Q: The target is a Klebsiella pneumoniae dehydrogenase related to the short-chain alcohol dehydrogenases.

Target sequence: MTGVDILVNNAGIYGPQDFYATDDATWDNYWQTNVMSGVRLSRGLLPAMVSKGWGRVVFISSESARNIPADMIHYGVTKTAQLSLARGLAKYVAGSGVTVNSVLPGPTISDALPKC

Starting minibinder: QIRSYIVLLNGKQIEIKADEDYVDDVVYIVQIVAYEYFEKGGDDDDDDEVIAEIIMKKLEKLKNQ

Computed backbone of the complex, before any changes:
Amino acid sequence: MTGVDILVNNAGIYGPQDFYATDDATWDNYWQTNVMSGVRLSRGLLPAMVSKGWGRVVFISSESARNIPADMIHYGVTKTAQLSLARGLAKYVAGSGVTVNSVLPGPTISDALPKC
Amino acid sequence: QIRSYIVLLNGKQIEIKADEDYVDDVVYIVQIVAYEYFEKGGDDDDDDEVIAEIIMKKLEKLKNQ
Repeated sequence: MTGVDILVNNAGIYGPQDFYATDDATWDNYWQTNVMSGVRLSRGLLPAMVSKGWGRVVFISSESARNIPADMIHYGVTKTAQLSLARGLAKYVAGSGVTVNSVLPGPTISDALPKC
Repeated sequence: QIRSYIVLLNGKQIEIKADEDYVDDVVYIVQIVAYEYFEKGGDDDDDDEVIAEIIMKKLEKLKNQ
């Protein structure tokens, strides 16, 4: 049957753009890419996880969800939405053996792994 | 216990298998891979299996030191 135990949601596009220059199509694209992708996968995968009584869902958000840069408002809004999505789903599945959590990385770089 | 992971990475659904205790390590590695992927200008030429192998190699290196 489905064998998915752990969903790691790192869906996100980003990029600076002036608020007055950010058209509706860009807002929609950010919403679909950054928010709805996680909604769809969670909706598809959570029922089986709950039925098994075990699962992990992690949303990788951003510090930009809390400290939104003024030139990335469209991005920051989607990252805040991911926090709300994760919190809502965590409540929804509470007690089932499935957990839903968010992480909020700061400026991510390629060598963020532990060194030395 | 070995678990099946789905990693959603900007339109790709990457499947890997790793111990359930490695969830935080996988999350960390996914962020690095996502950064490297985006820094290359959105190069989508690598298929899901290549990206999965990159994640697993980084995970193996991390767990071995």

A: Every structure and binding effect here is computed rather than measured.

Q: What does E39I do in the binder's first helix?

A: It is expected to help. The glutamate has no lasting target contact, whereas isoleucine reaches the target's Y14, whose ring probably suits a nonpolar neighbor. This variant becomes the baseline.

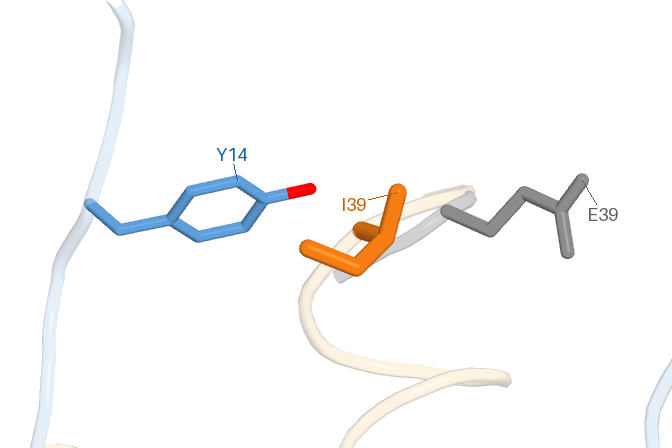
E39I beside the target's Y14, with the old side chain gray, the new one orange and target residues blue. In every panel, a dashed line is a polar contact in that particular model; some don't hold up in repeat predictions, and the text doesn't count them.

Q: And Y35I, one turn earlier?

A: That is a large predicted loss. Both side chains touch the target's L113, but the binder's I39 loses the target's Y14. The bigger aromatic ring may help seat this part of the helix.

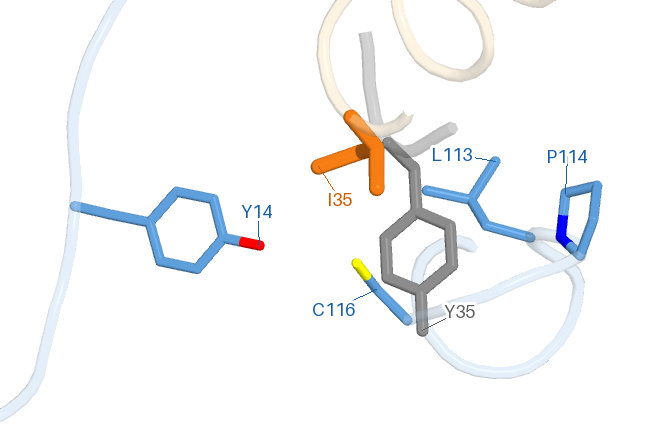
Y35I with the target's Y14, L113, P114 and C116.

Q: What about S4T/V27R, in the first strand and first helix?

A: The modelled interaction gets much weaker. Threonine keeps the backbone hydrogen bonds and adds contact with the target's V4. Arginine trades the target's V8 and I60 for V103, keeping V58. A charge in this hydrophobic patch is the likelier cause, though the replacements are not separated.

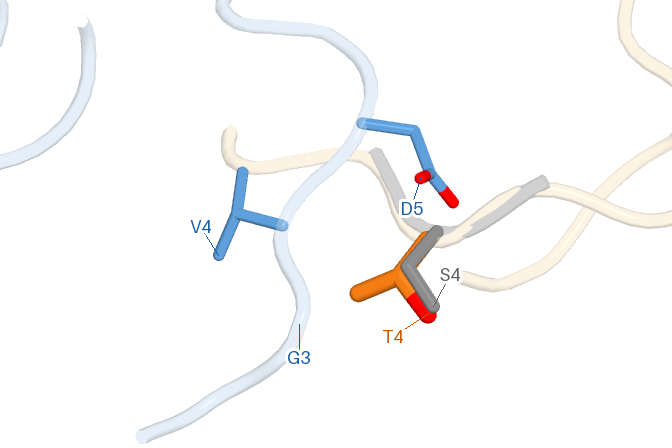
S4T with the target's G3, V4 and D5.

Q: How does S4K/I6L fare in the first strand?

A: It is predicted to stabilize the complex, and both replacements carry forward. Lysine hydrogen-bonds to the backbone of the target's T2 and lies against G3 and V4, while leucine adds the target's M1 to V4 and L7. Together they may outweigh two losses: the binder's R3 salt bridge to the target's D5, and its I39 contact with the target's Y14.

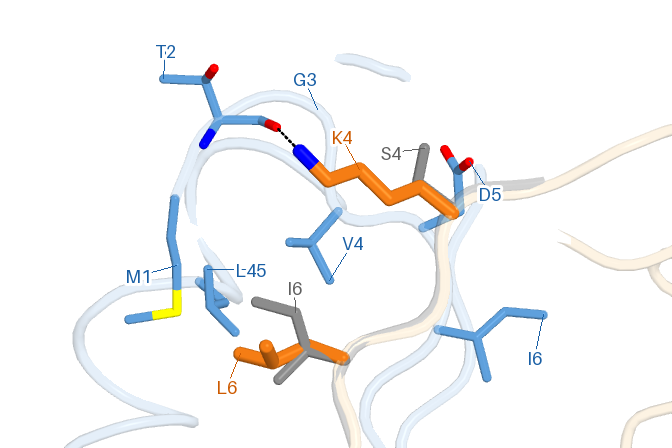
S4K/I6L with the target's M1 through I6 and L45.

Q: What happens with V27L?

A: It is less likely to bind, by the model. Leucine meets the same target residues, V8, V58 and I60, but the binder's V23 loses the target's I6. The larger side chain may prop the helix away.

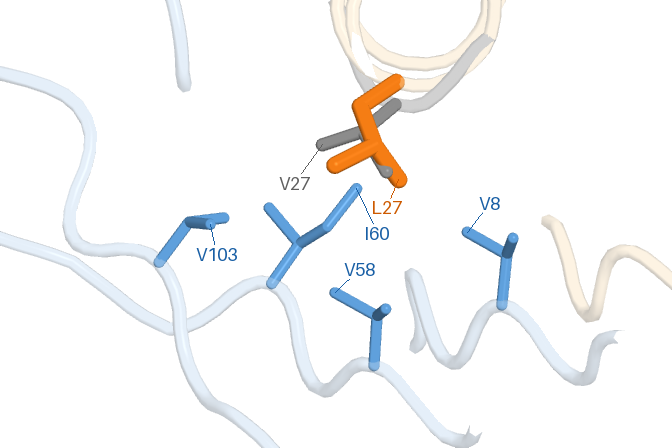
V27L among the target's V8, V58, I60 and V103.

Q: And V7I/V23M?

A: This pair brings a predicted gain and becomes the baseline. In the strand, isoleucine rests against the target's V8, which valine only grazes. In the helix, methionine keeps the target's I6 and extends to R56. Either may contribute by filling spare room.

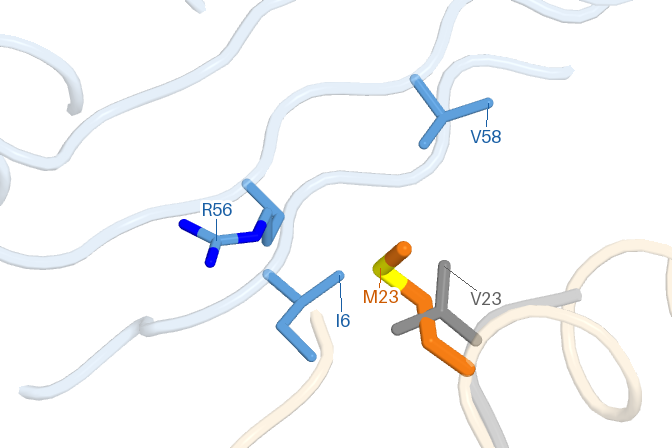
V23M with the target's I6, R56 and V58.

Q: What does Q31H do, mid-helix?

A: The modelled interaction is essentially unchanged. Histidine keeps the target's P105 and exchanges I60 for I109, apparently an even trade. The baseline retains glutamine.

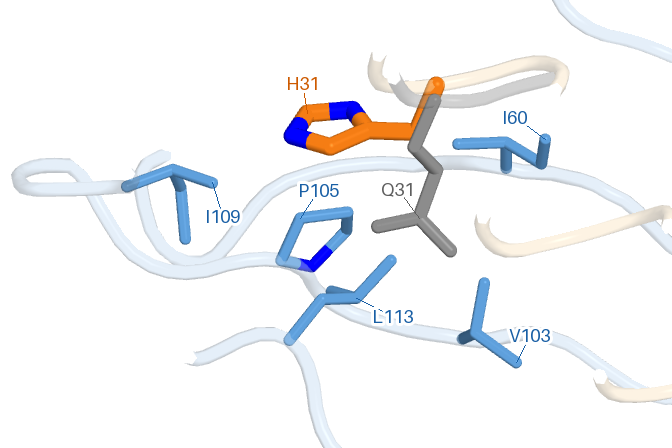
Q31H with the target's I60, V103, P105, I109 and L113.

Q: What about L6A?

A: It is expected to hurt. The backbone pairing survives, but alanine no longer reaches the target's L7. Although the binder's Q13 gains the target's L41, the lost hydrophobic bulk seems to matter more.

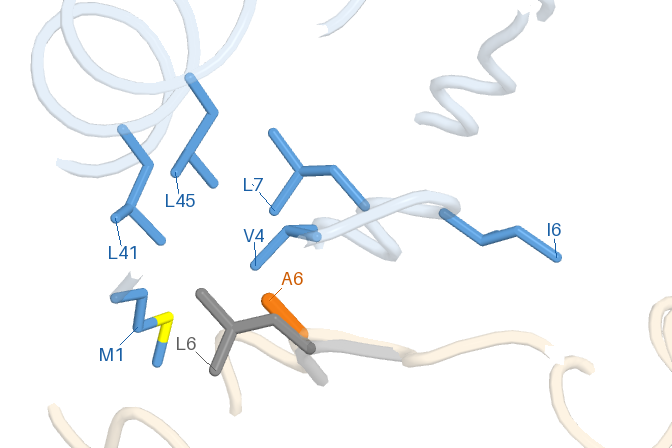
L6A with the target's M1, V4, I6, L7, L41 and L45.

Q: How does I32F turn out?

A: It is predicted to destabilize the complex. Phenylalanine still touches the target's L113, but the binder's Y28 and F38 lose the target's P114 and Y14, respectively. The ring may disturb how the helix meets those loops.

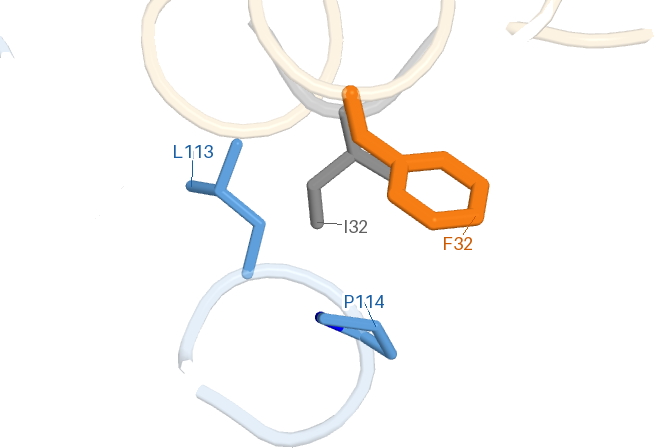
I32F beside the target's L113 and P114.

Q: And Y5K/L9V, both in the first strand?

A: The predicted loss is large, and the binder shifts. Position 5 leaves the target's I6 for D5 and W54, while position 9 moves from near the target's N10 to V8. The binder's R3 loses its contacts, and its L6 now pairs with the target's D5. The strand appears to slip out of register, perhaps as lysine is drawn to the aspartate.

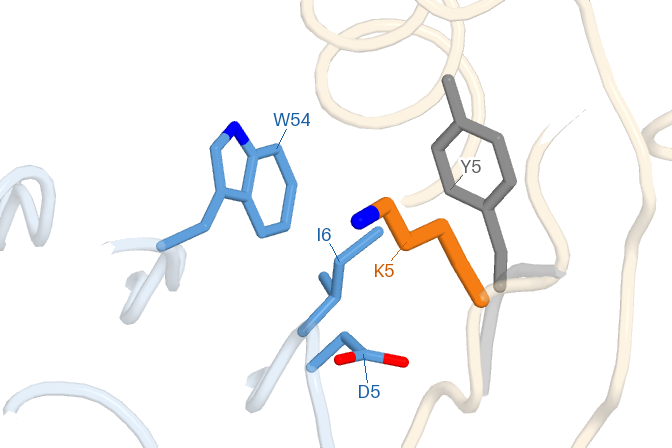
Y5K with the target's D5, I6 and W54, the old binder laid onto the new pose.

Q: What does R3E do at the start of that strand?

A: It is expected to hurt badly. Glutamate touches the same target residues as arginine, D5, I6 and W54, but puts a negative charge close to D5, so repulsion is a likely cause. The binder's I32 also loses the target's L113.

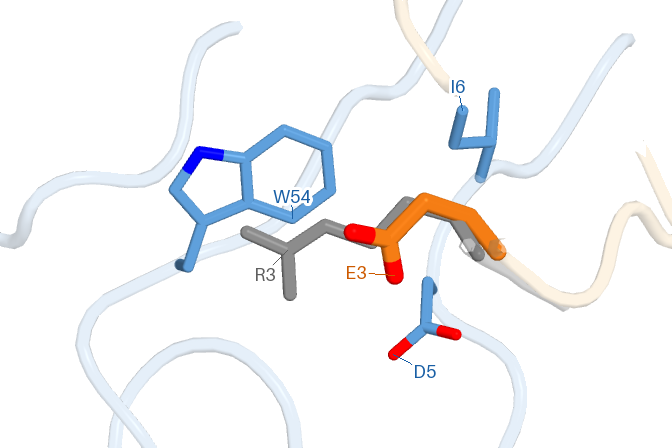
R3E with the target's D5, I6 and W54.

Q: What about K4L/L8V?

A: This variant is far less likely to bind, by the model. Position 4 gives up its hydrogen bonds and merely brushes the target's D5. Position 8 leaves the target's A11 and L41 for V4, L7 and L45, and its backbone pairs with the target's I6 and V8 instead of V8 and N10. This suggests another register slip, attributable to neither replacement alone.

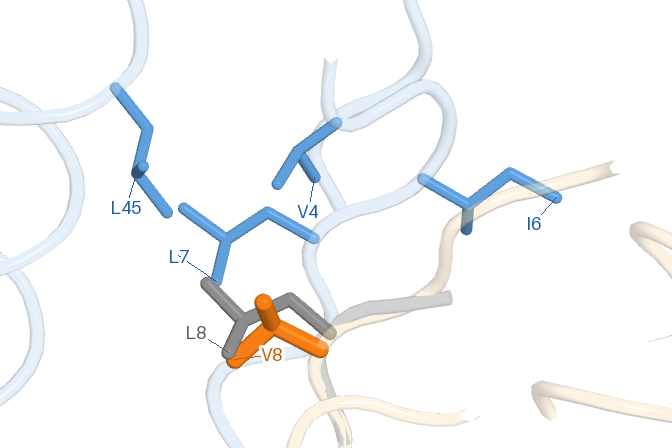
L8V with the target's V4, I6, L7 and L45, the old binder laid onto the new pose.

Q: And F38N, late in the first helix?

A: No real change is predicted. Asparagine stays against the target's Y14 and adds a hydrogen bond to it, perhaps compensating for the missing ring. The baseline keeps phenylalanine.

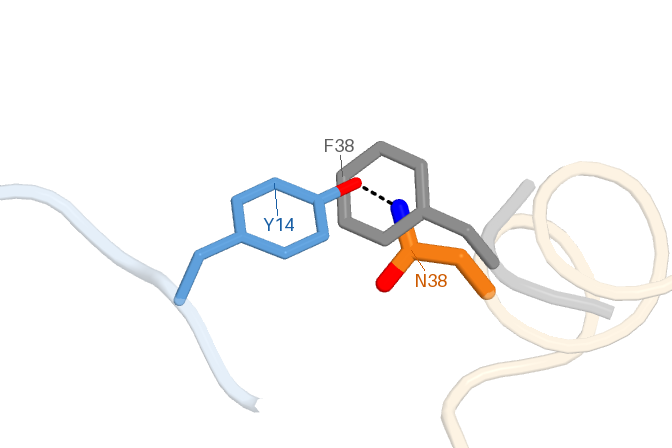
F38N beside the target's Y14.

Q: How does R3H/F38K fare?

A: The modelled interaction gets weaker. Histidine keeps arginine's neighbors and hydrogen-bonds to the target's D5, and lysine still touches the target's Y14. However, the binder's L6 and Y28 lose the target's M1 and P114, respectively. Less positive charge near the target's D5 may matter, but either replacement could be responsible.

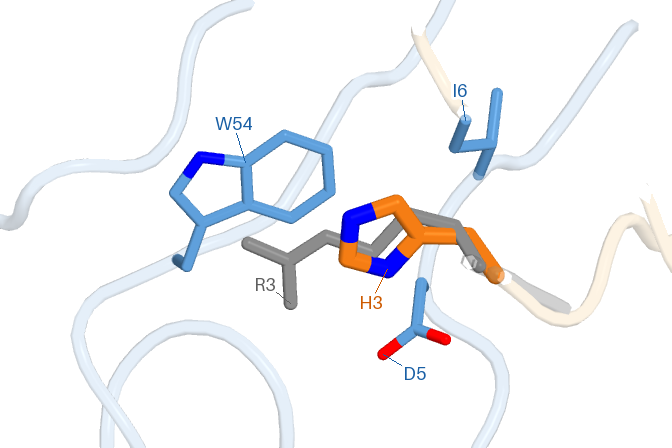
R3H with the target's D5, I6 and W54.

Q: What happens with L8K/L9E?

A: It is predicted to destabilize the complex severely, and the binder cannot be placed reliably. In the baseline, its L8 lies against the target's A11 and L41, and its L9 skims the target's N10. Charges may be poorly tolerated here, though there are no dependable new contacts to show why.

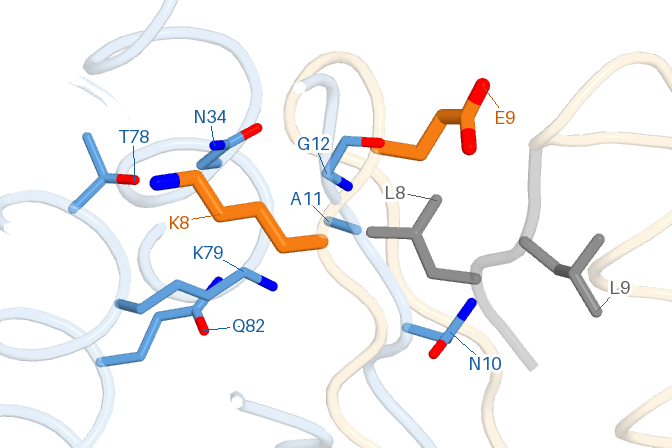
L8K/L9E laid onto the earlier design's pose, with the target's N10, A11, G12, N34, T78, K79 and Q82.

Q: And L8E/M23V?

A: That is a predicted loss. Glutamate keeps the strand pairing and hydrogen-bonds to the backbone of the target's A11, but places a charge against the target's hydrophobic L41. Valine keeps the target's I6 and loses R56. Both could cost nonpolar contact.

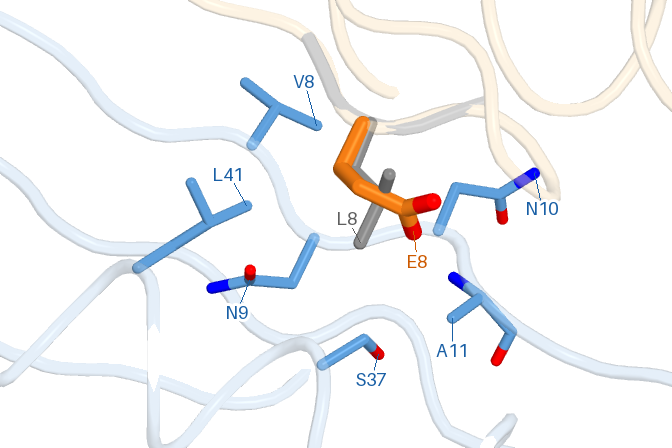
L8E with the target's V8, N9, N10, A11, S37 and L41.

Q: What about V50E, in the second helix?

A: It is expected to make little difference, and is not kept. Neither side chain has a steady target contact. Elsewhere, the binder's R3 regains its salt bridge to the target's D5 and its Y28 meets the target's A112, without evident benefit.

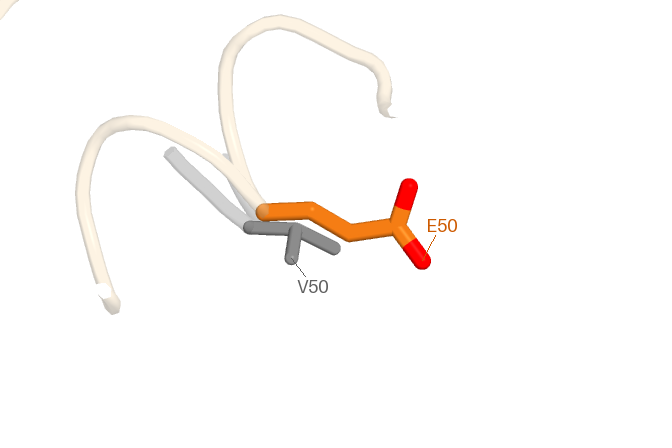
V50E, with no target residue close enough to draw.

Q: What does R3Y/Y5L do?

A: The model makes it much less likely to bind and finds no trustworthy placement. It removes both the arginine beside the target's D5 and W54 and the tyrosine against the target's I6. These may anchor the strand, but their separate roles are unresolved.

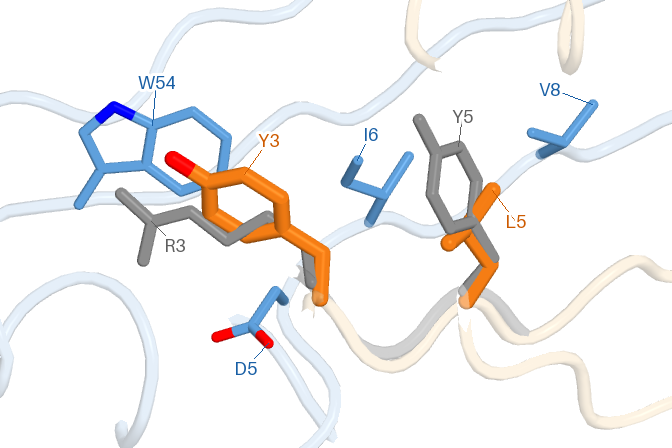
R3Y/Y5L with the target's D5, I6, V8 and W54.

Q: Which design is best overall?

A: The baseline carrying S4K/I6L/V7I/V23M/E39I. It shows a large predicted gain over the start and a confidently modelled interface, although its I39 no longer steadily touches the target's Y14.

Final sequence: QIRKYLILLNGKQIEIKADEDYMDDVVYIVQIVAYEYFIKGGDDDDDDEVIAEIIMKKLEKLKNQ

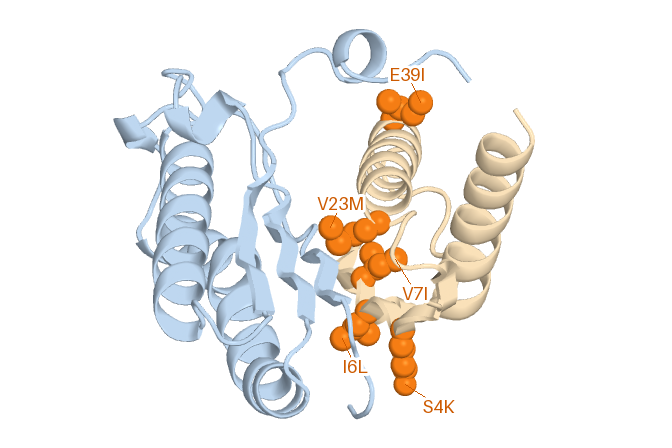
The final complex, with the target pale blue, the binder pale orange and side chains that differ from the start as orange spheres.

Q: What does this target want from a binder?

A: The predictions favor a strand whose positions 4, 6 and 8 pair through the backbone with the target's D5 to N10. They favor arginine at binder position 3 beside the target's D5, and sizable hydrophobic side chains at 6 and 8 against the target's L7 and L41. The binder's K4, Y5 and I7 also belong to the preferred strand, though none is varied alone.

In the binder's helix, they favor a compact valine at 27 against the target's V8 and I60, isoleucine at 32 against the target's L113, and tyrosine at 35 near the target's I109. Methionine at 23, reaching the target's R56, is part of a favored pair. Binder positions 31, 38 and 50 tolerate the polar replacements tried singly.

The predictions argue against a negative charge at binder position 3, extra bulk at 27 or 32, and smaller side chains at 6 or 35. From paired replacements, they also caution against charges at 5, 8 or 27, and against anything that shifts the strand's register.